Editing an antibody Fv against a Selenomonadales coiled coil domain-containing protein

The target is a coiled coil domain-containing protein from Selenomonadales, possibly a single domain of it: MEKRNVYIQKLEENLNEYNEKLAEMRAKVAEAQSDMKAEYLSQIENLERKRDHFVAEYEQLKESGGLAWDNVKAGTEKAWKELEDGIAKAITHFK

The starting Fv, numbered sequentially along each chain: VH: QVQLQQSGPRLVRPSQTLSLTCAISGDSLSSKKSAWSWIRQSPSRGLEWLGRTRYRGEWKNDYAVSVKSRITVNPDTSRNQFTLQLNSVTPEDTALYYCARALPFGVGGILAYWGQGTLVTVSS VL: QSALTQPASVSGSPGQSITISCTGTSSDDVNISYVTWYQQHPDKAPKVLLYYAKIRPSGVSSRFSGSKSGNTASLTISGLQAEDQADYHCSSVDINSLLVFGGGTKLTVL

Predicted structure:
Amino acid sequence: MEKRNVYIQKLEENLNEYNEKLAEMRAKVAEAQSDMKAEYLSQIENLERKRDHFVAEYEQLKESGGLAWDNVKAGTEKAWKELEDGIAKAITHFK
Amino acid sequence: QVQLQQSGPRLVRPSQTLSLTCAISGDSLSSKKSAWSWIRQSPSRGLEWLGRTRYRGEWKNDYAVSVKSRITVNPDTSRNQFTLQLNSVTPEDTALYYCARALPFGVGGILAYWGQGTLVTVSS
Amino acid sequence: QSALTQPASVSGSPGQSITISCTGTSSDDVNISYVTWYQQHPDKAPKVLLYYAKIRPSGVSSRFSGSKSGNTASLTISGLQAEDQADYHCSSVDINSLLVFGGGTKLTVL
């Protein structure tokens, strides 16, 4: 039980960092050439959809316990990995 | 469990400084997980975010444009509290004042924990 | 006035569904994808119902749901109950990450 609280806190801290990067990406779109803005916004929106999916799993994880915890945790970790990979790729395009 | 306890005067005269304190229990003020905000509420303006302080290697403050020239939010890590100072108040500053803590992942925009509120009247 | 516009009041009868809107006055000023909805009962602090326009925190009833379309976020309360009578606020962030609140909506349960 104490291990799950530490795990949840670590997810929250990592997500905060990635949400700050998403906000930076959105701010930079205003500076982009008009022919590139739509593509950049589409990439940001896709990353935001992955973040929303992760956050939904995270909220479910906070409600779960016992045997259900392990199943929800696995789904949460998969969603996190997809978000993490998407952000890492997107950073190279916006730097 | 995070709790925010407010204190400060309920009556302030025009042109003086309004000062309120928010004491935190169940979390550390210097945690980089969140931001610490002041909000006020009045019948004429509804909820109005005033400003925040947050730790990002150093303390960073952001203030609403409407009060930026008069507001200071100060962290006090030794007492685990943060304060609001609003200078040169007028009766328009009469409101119910809240402190709040944001969720760590909301870019400071999801205010999940609120103090109990302090009604401050600015009157001669 | 706020960069977020809400109706001043809405009403509904027990068991019905109602919807409260939160509309940005300019998409450049506020990001509707980051709308947070709060419920506030008299003499109480606001309480988060939804964030990111549609995500429900743990412990919040599934009768509360959110959506967004264009520059408008919507809060829907299904199966209206007497205890849903309260003020409802939306908020978001502007381009500088500063918080903005809508004007609030008073919900009356008839």
């Amino acid at each position: 039980m104490e291990k799950r609280n530490v795990y949840i806190q670590k997810l929250e801290e990592n997500l905060n960092e990635y949400n700050e990067k998403l906000a930076e990406m959105r701010a930079k779109v205003a500076e982009a050439q008009s022919d590139m803005k739509a593509e950049y916004l589409s990439q940001i929106e896709n990353l935001e959809r992955k973040r929303d999916h992760f956050v939904a799993e995270y909220e479910q994880l906070k409600e779960s316990g016992g045997l259900a915890w392990d199943n929800v945790k696995a789904g949460t970790e998969k969603a996190w990995k997809e978000l993490e990979d998407g952000i890492a790729k997107a950073i190279t395009h916006f730097k | 469990q995070v709790q925010l306890q407010q204190s400060g005067p309920r009556l302030v005269r025009p042109s003086q400084t309004l000062s309120l304190t928010c004491a935190i229990s169940g979390d550390s003020l210097s945690s980089k997980k969140s931001a610490w905000s002041w909000i006020r509420q009045s019948p004429s303006r509804g909820l109005e975010w005033l400003g925040r302080t947050r730790y990002r290697g150093e303390w960073k403050n952001d203030y609403a444009v409407s009060v930026k020239s008069r507001i200071t939010v100060n962290p006090d890590t030794s007492r685990n509290q943060f304060t609001l100072q609003l200078n040169s108040v007028t009766p328009e500053d009469t409101a119910l004042y809240y402190c709040a803590r944001a969720l760590p992942f909301g870019v400071g925009g999801i205010l999940a924990y609120w103090g109990q509120g302090t009604l401050v009247t600015v009157s001669s | 006035q706020s960069a977020l516009t809400q109706p001043a009041s809405v009403s509904g009868s027990p068991g019905q569904s109602i919807t409260i809107s939160c509309t940005g006055t300019s998409s450049d000023d506020v990001n509707i994808s980051y709308v947070t909805w709060y419920q506030q009962h008299p003499d109480k602090a606001p309480k988060v119902l939804l964030y990111y326009a549609k995500i429900r925190p743990s412990g919040v009833s599934s009768r509360f749901s959110g959506s967004k379309s264009g520059n408008t976020a919507s809060l829907t309360i299904s199966g209206l109950q007497a205890e849903d009578q309260a003020d409802y606020h939306c908020s978001s962030v502007d381009i500088n990450s500063l918080l903005v609140f809508g004007g609030g909506t008073k919900l009356t349960v008839l």

All structures and outcomes here are predictions from computer models, and none has been checked at the bench.

1. What happens with light-chain Y52K+S58E? Tyr52 hydrogen-bonds to target Asn19 and rests against Arg51 and Val55, while Ser58 hydrogen-bonds to target Glu59 and Glu63. The modelled interaction gets much weaker, so the starting Fv remains the parent sequence. No reliable pose emerges. Losing the ring and placing a carboxylate beside glutamates could both contribute.

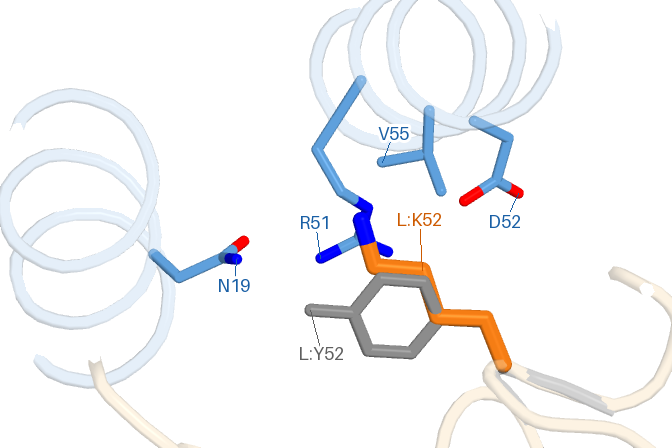
Light-chain Y52K laid onto the earlier pose, with the old side chain gray, the new one orange and target Asn19, Arg51, Asp52 and Val55 blue. Throughout, dashed lines are the polar contacts of just the one model drawn; the discussion ignores those that don't recur across predictions.

2. How does light-chain Y51K fare? This framework tyrosine lies against target Val55 and Glu59 and hydrogen-bonds to the latter. Predicted binding is about the same, and the edit is not kept. Lysine gives up Val55 but forms a salt bridge with Glu59, while several heavy-chain contacts shift. One polar partner for the glutamate may be standing in for another.

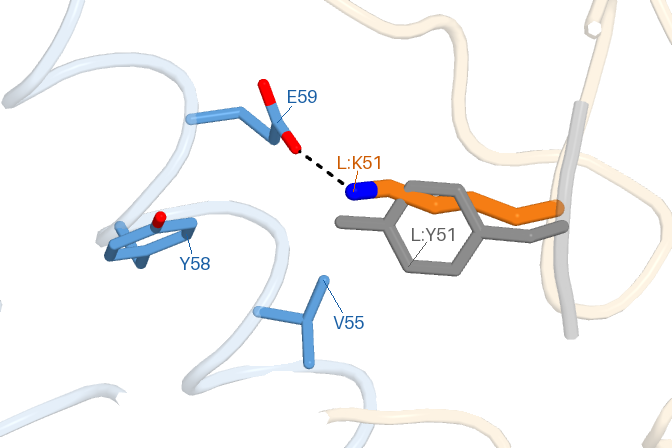
Light-chain Y51K with target Val55, Tyr58 and Glu59.

3. What does heavy-chain G108L do? Gly108, in CDR-H3, has no consistent contact with the target. The design outperforms the parent sequence in silico and takes its place. Leucine makes no steady contact either, but heavy-chain Arg54 gains a salt bridge with target Glu20, and heavy-chain Val107 settles against that residue. The benefit is probably indirect, perhaps because replacing a flexible glycine steadies the loop.

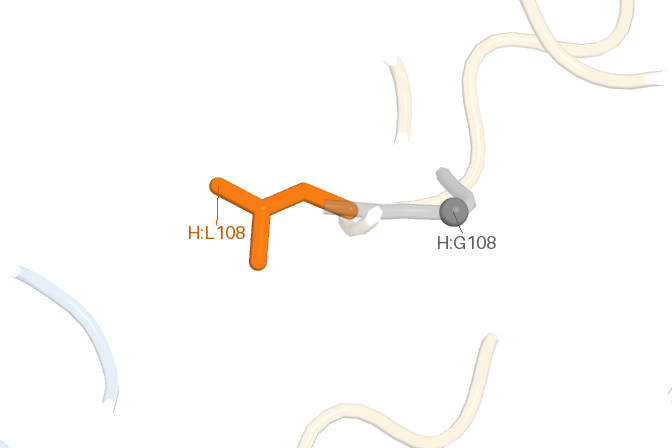
Heavy-chain G108L, with the old binder laid onto the new pose and no target residue near enough to draw.

4. What comes of heavy-chain R56K? Arg56, in CDR-H2, forms a salt bridge with target Glu20. Expected affinity is essentially unchanged, and the parent sequence keeps arginine. Lysine preserves the salt bridge and also lies against Glu20, suggesting that a positive charge serves here whichever side chain carries it.

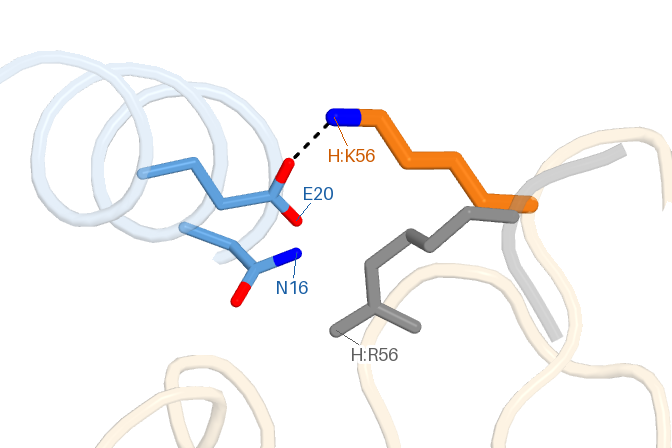
Heavy-chain R56K beside target Asn16 and Glu20.

5. How does CDR-L1 respond to light-chain N31W+S33Y? Asn31 only grazes target Arg26 and Glu48, and Ser33 grazes Glu48. The design is predicted to bind far more weakly and is dropped. Tryptophan now leans on Arg26 and tyrosine on Glu48, but light-chain Tyr34 loses its packing against target Glu48 and its hydrogen bond to Arg51. Heavy-chain Val107 also leaves target Glu20. The added bulk may displace a neighbor that was already well seated.

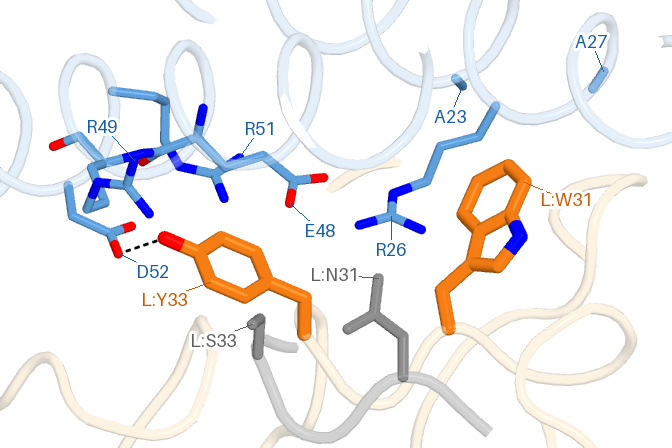
Light-chain N31W+S33Y with nearby target residues, including Arg26, Glu48 and Arg51.

6. What is the effect of light-chain Y52G+S58G? In CDR-L2, Tyr52 spans target Asn19, Arg51 and Val55, while Ser58 has a backbone hydrogen bond with target Glu59 and touches Glu63. The pair is expected to reduce affinity sharply and is not adopted. Gly52 has no lasting contact, Gly58 only skims the glutamates, and light-chain Tyr34 loses its bond to target Arg51. Lost surface and a looser loop are both plausible causes.

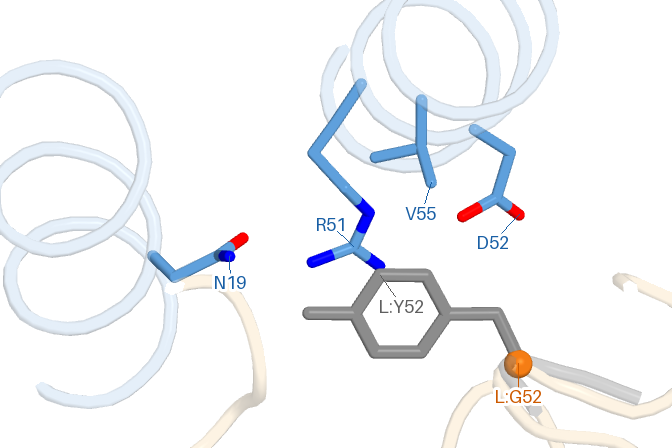
Light-chain Y52G with target Asn19, Arg51, Asp52 and Val55.

7. Where does light-chain N31Y+P57N lead? Asn31 lightly brushes target Arg26 and Glu48, and Pro57, in CDR-L2, just reaches target Glu59. The design underperforms in silico, leaving the parent sequence in place. Tyr31 packs against Arg26 and Asn57 stays marginal, but light-chain Ser58 loses its hold on target Glu59 and Glu63. The backbone around position 57 may have shifted, although the edits cannot be judged separately.

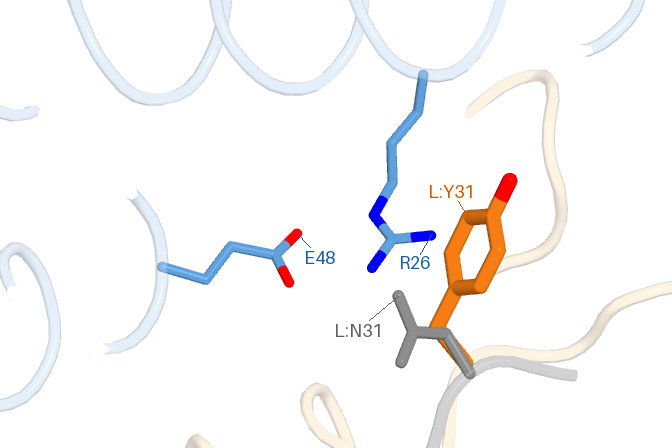
Light-chain N31Y near target Arg26 and Glu48.

8. What about heavy-chain K32N + light-chain Y52A? Lys32, in CDR-H1, has only a glancing contact with target Asn16; Tyr52 engages target Asn19, Arg51 and Val55. Predicted binding falls steeply, and neither edit is kept. The complex cannot be modelled with confidence. Tyr52 is the likelier loss, since each design lacking it fares badly, though always alongside another edit.

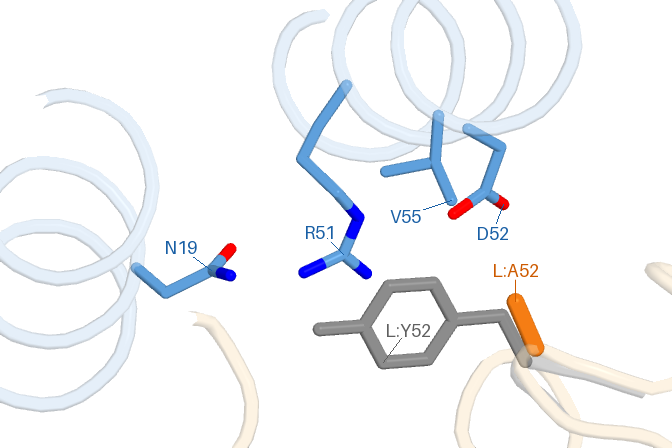
Light-chain Y52A with target Asn19, Arg51, Asp52 and Val55.

9. How does light-chain Y34K+S97N compare? Tyr34, in CDR-L1, both hydrogen-bonds to and lies against target Glu48 and Arg51, while Ser97, in CDR-L3, grazes target Ala23. The modelled interaction becomes far weaker, and the design is set aside. Asn97 remains peripheral, whereas Lys34 loses the tyrosine's contacts and sits near target Arg26. Those losses, together with repulsion between positive charges, offer the likeliest explanation.

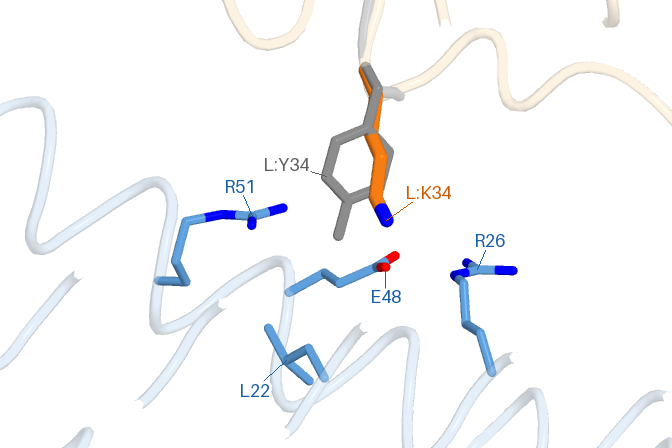
Light-chain Y34K among target Leu22, Arg26, Glu48 and Arg51.

10. What follows from light-chain N31G+Y51V? Asn31 sits at the fringe of target Arg26 and Glu48, and Tyr51 covers target Val55 and bonds to Glu59. The edits are expected to reduce affinity and are not carried forward. Neither new residue holds a steady contact, and light-chain Tyr34 loses its bond to target Arg51. Gains elsewhere, such as heavy-chain Phe105 meeting target Val55, apparently do not compensate. Valine is probably too short and nonpolar to engage Glu59.

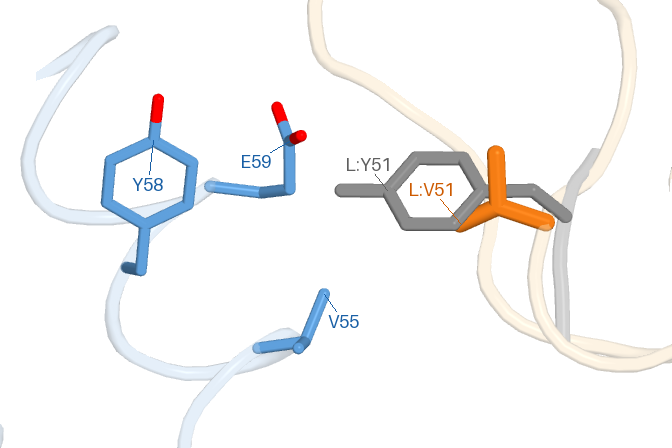
Light-chain Y51V with target Val55, Tyr58 and Glu59.

11. What does light-chain Y51F change? The ring of Tyr51 rests on target Val55 and Glu59, and its hydroxyl offers a hydrogen bond to Glu59. This design is predicted to bind more weakly, so tyrosine stays. Phenylalanine retains the packing without the bond. Heavy-chain Arg54 and Val107 also let go of target Glu20, and light-chain Tyr52 leaves target Val55. Since lysine is tolerated here, a polar link to Glu59 seems to matter more than the ring.

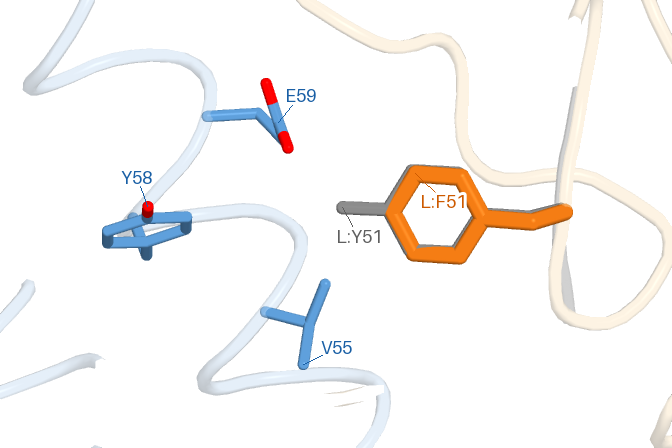
Light-chain Y51F beside target Val55, Tyr58 and Glu59.

12. How does heavy-chain V107K turn out? Val107, in CDR-H3, sits against target Glu20. The design underperforms by a wide margin in silico and is discarded. With no dependable pose, contacts cannot explain the result. A lysine might seem suited to the nearby glutamate, but this position may need a compact side chain.

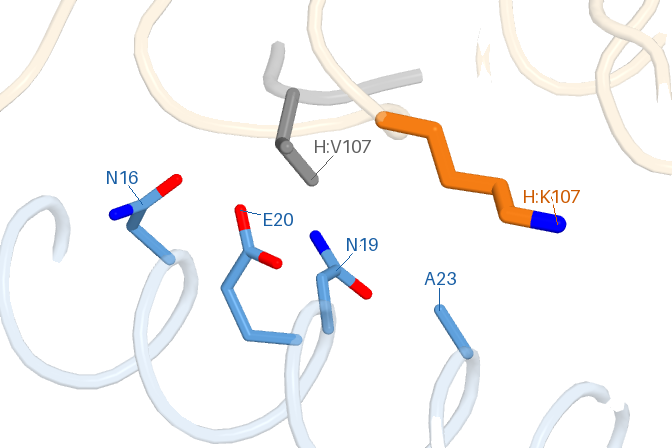
Heavy-chain V107K with target Asn16, Asn19, Glu20 and Ala23.

13. What results from light-chain I55L? Ile55, in CDR-L2, nestles against target Asp52, Val55 and Ala56. The modelled interaction gets weaker, and the parent sequence retains isoleucine. Leucine touches only Val55. Because these side chains match in size and are both hydrophobic, their branching probably decides how well they fit this stretch of helix.

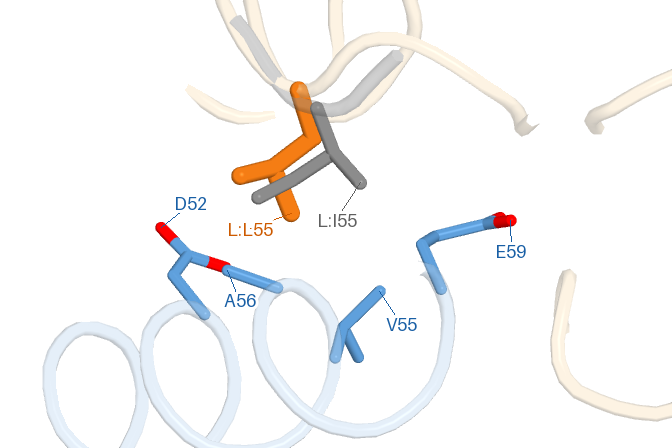
Light-chain I55L with target Asp52, Val55, Ala56 and Glu59.

14. What happens with heavy-chain F105H + light-chain Y51D? Phe105, in CDR-H3, lies against target Leu15, Asn16 and Tyr58 and has a backbone hydrogen bond with Asn19. Tyr51 contacts target Val55 and Glu59. Much weaker binding is predicted, and the pair is rejected. No trustworthy pose is found. Aspartate would put a negative charge beside Glu59, a plausible cause, but this design alone cannot separate the edits.

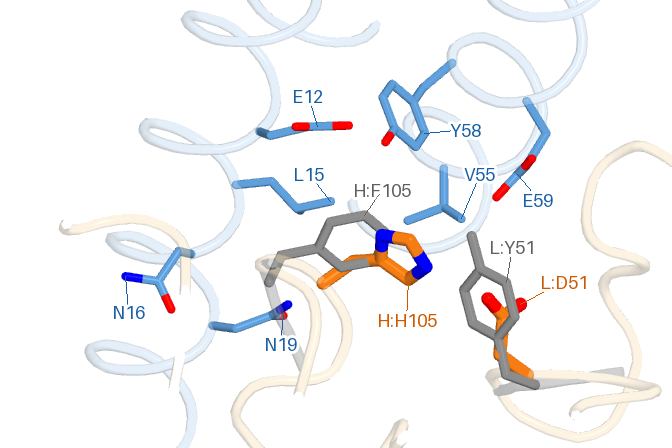
Heavy-chain F105H + light-chain Y51D with target residues including Leu15, Asn16, Val55, Tyr58 and Glu59.

15. How does heavy-chain V107L perform? In the parent sequence, Val107 leans on target Glu20. The edit is expected to reduce affinity and is left behind. Leucine reaches target Ala23 instead, heavy-chain Pro104 gains a backbone hydrogen bond with target Asn16, and heavy-chain Arg54 loses its salt bridge to Glu20. The longer side chain may reposition the loop, which would also fit the lysine result.

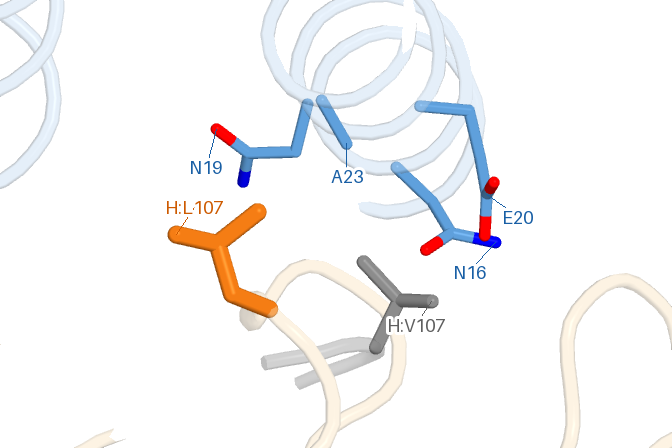
Heavy-chain V107L near target Asn16, Asn19, Glu20 and Ala23.

16. What is the outcome of heavy-chain R54Y + light-chain P57L? Arg54, in CDR-H2, pairs with target Glu20, while Pro57 scarcely meets target Glu59. The design performs about equally in silico, so the parent sequence stands. Tyr54 has no steady contact, and heavy-chain Val107 leaves Glu20. Leu57 skims target Glu59, Lys62 and Glu63, and light-chain Ser58 gains packing against Lys62. Either the Arg54 salt bridge is dispensable or gains and losses cancel.

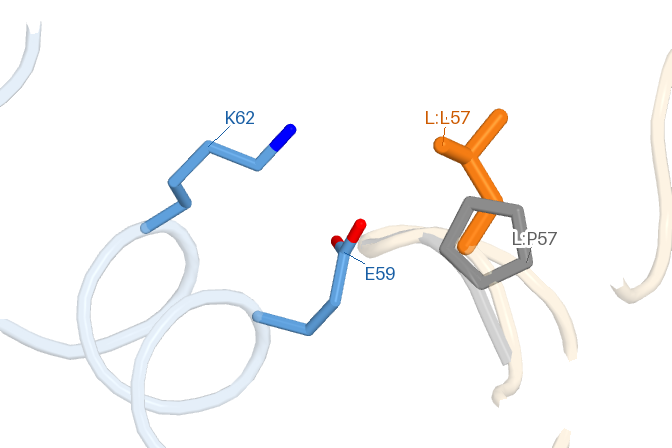
Light-chain P57L with target Glu59 and Lys62.

17. What does heavy-chain F105H+G106S do? Phe105 contacts target Leu15, Asn16, Asn19 and Tyr58, and Gly106 grazes Asn16. The design is predicted to bind more tightly and becomes the parent sequence. His105 keeps the packing against Leu15 and Tyr58 and the backbone bond with Asn19, adding contact with target Glu12 and a backbone-to-backbone hydrogen bond with Asn16. Ser106 only brushes Asn16 and Asn19, but heavy-chain Val107 now rests on Asn16 and forms a backbone hydrogen bond with it. The loop seems better seated along the helix, though neither edit can take the credit alone. The result also points to Y51D as the likelier problem in design 14.

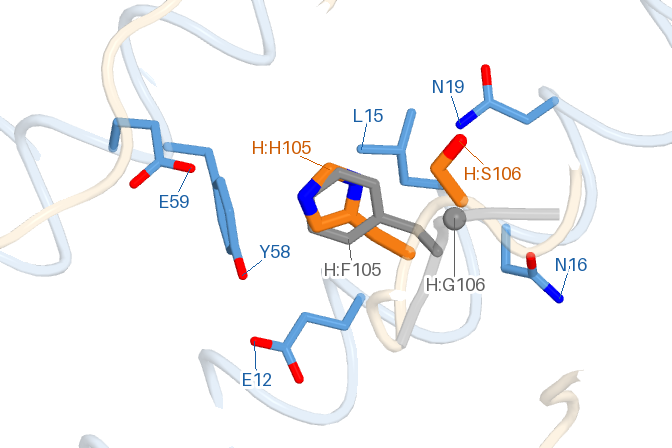
Heavy-chain F105H+G106S with target Glu12, Leu15, Asn16, Asn19, Tyr58 and Glu59.

The best design overall carries heavy-chain F105H+G106S+G108L and an unchanged light chain. It far outperforms the starting Fv in silico, and its interface is predicted with moderate confidence.

Its sequence is: VH: QVQLQQSGPRLVRPSQTLSLTCAISGDSLSSKKSAWSWIRQSPSRGLEWLGRTRYRGEWKNDYAVSVKSRITVNPDTSRNQFTLQLNSVTPEDTALYYCARALPHSVLGILAYWGQGTLVTVSS VL: QSALTQPASVSGSPGQSITISCTGTSSDDVNISYVTWYQQHPDKAPKVLLYYAKIRPSGVSSRFSGSKSGNTASLTISGLQAEDQADYHCSSVDINSLLVFGGGTKLTVL

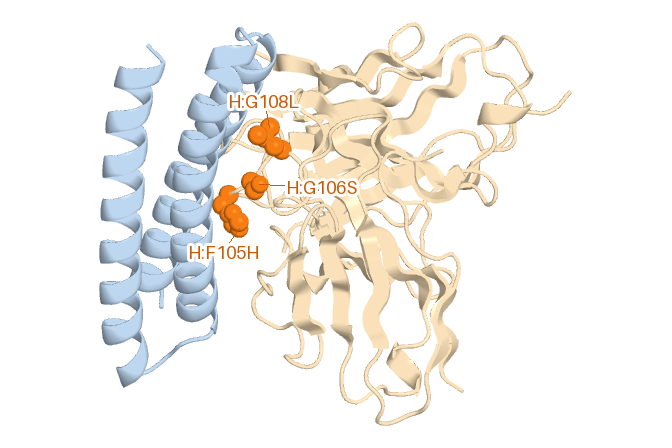
The whole final complex, with the target pale blue, the binder pale orange and side chains that differ from the start as orange spheres.

What does this target want from a binder? On the heavy chain, the predictions favor a CDR-H3 that lies along target Glu12 to Asn19 and makes backbone hydrogen bonds with Asn16 and Asn19. That means His105 together with Ser106, a compact valine at 107 and a leucine at 108 that seems to act indirectly. Heavy-chain position 56 meets target Glu20 about equally well with arginine or lysine, while the need for heavy-chain Arg54 is less certain.

On the light chain, they favor keeping side chains that combine packing with polar bonds: Tyr34 for target Glu48 and Arg51, Tyr52 for target Asn19, Arg51 and Val55, and tyrosine or lysine at 51 for target Glu59. Light-chain Ile55 suits target Val55 and Ala56, and light-chain Ser58 suits the acidic edge at target Glu59 and Glu63. The evidence for Tyr34, Tyr52 and Ser58 comes only from paired edits.

The predictions argue against stripping these tyrosines of their polar contacts, crowding CDR-L1 with large rings, lengthening heavy-chain Val107, or placing like charges beside target Arg26, Glu59 or Glu63. They favor refining the CDR-H3 loop while leaving the light-chain contacts intact.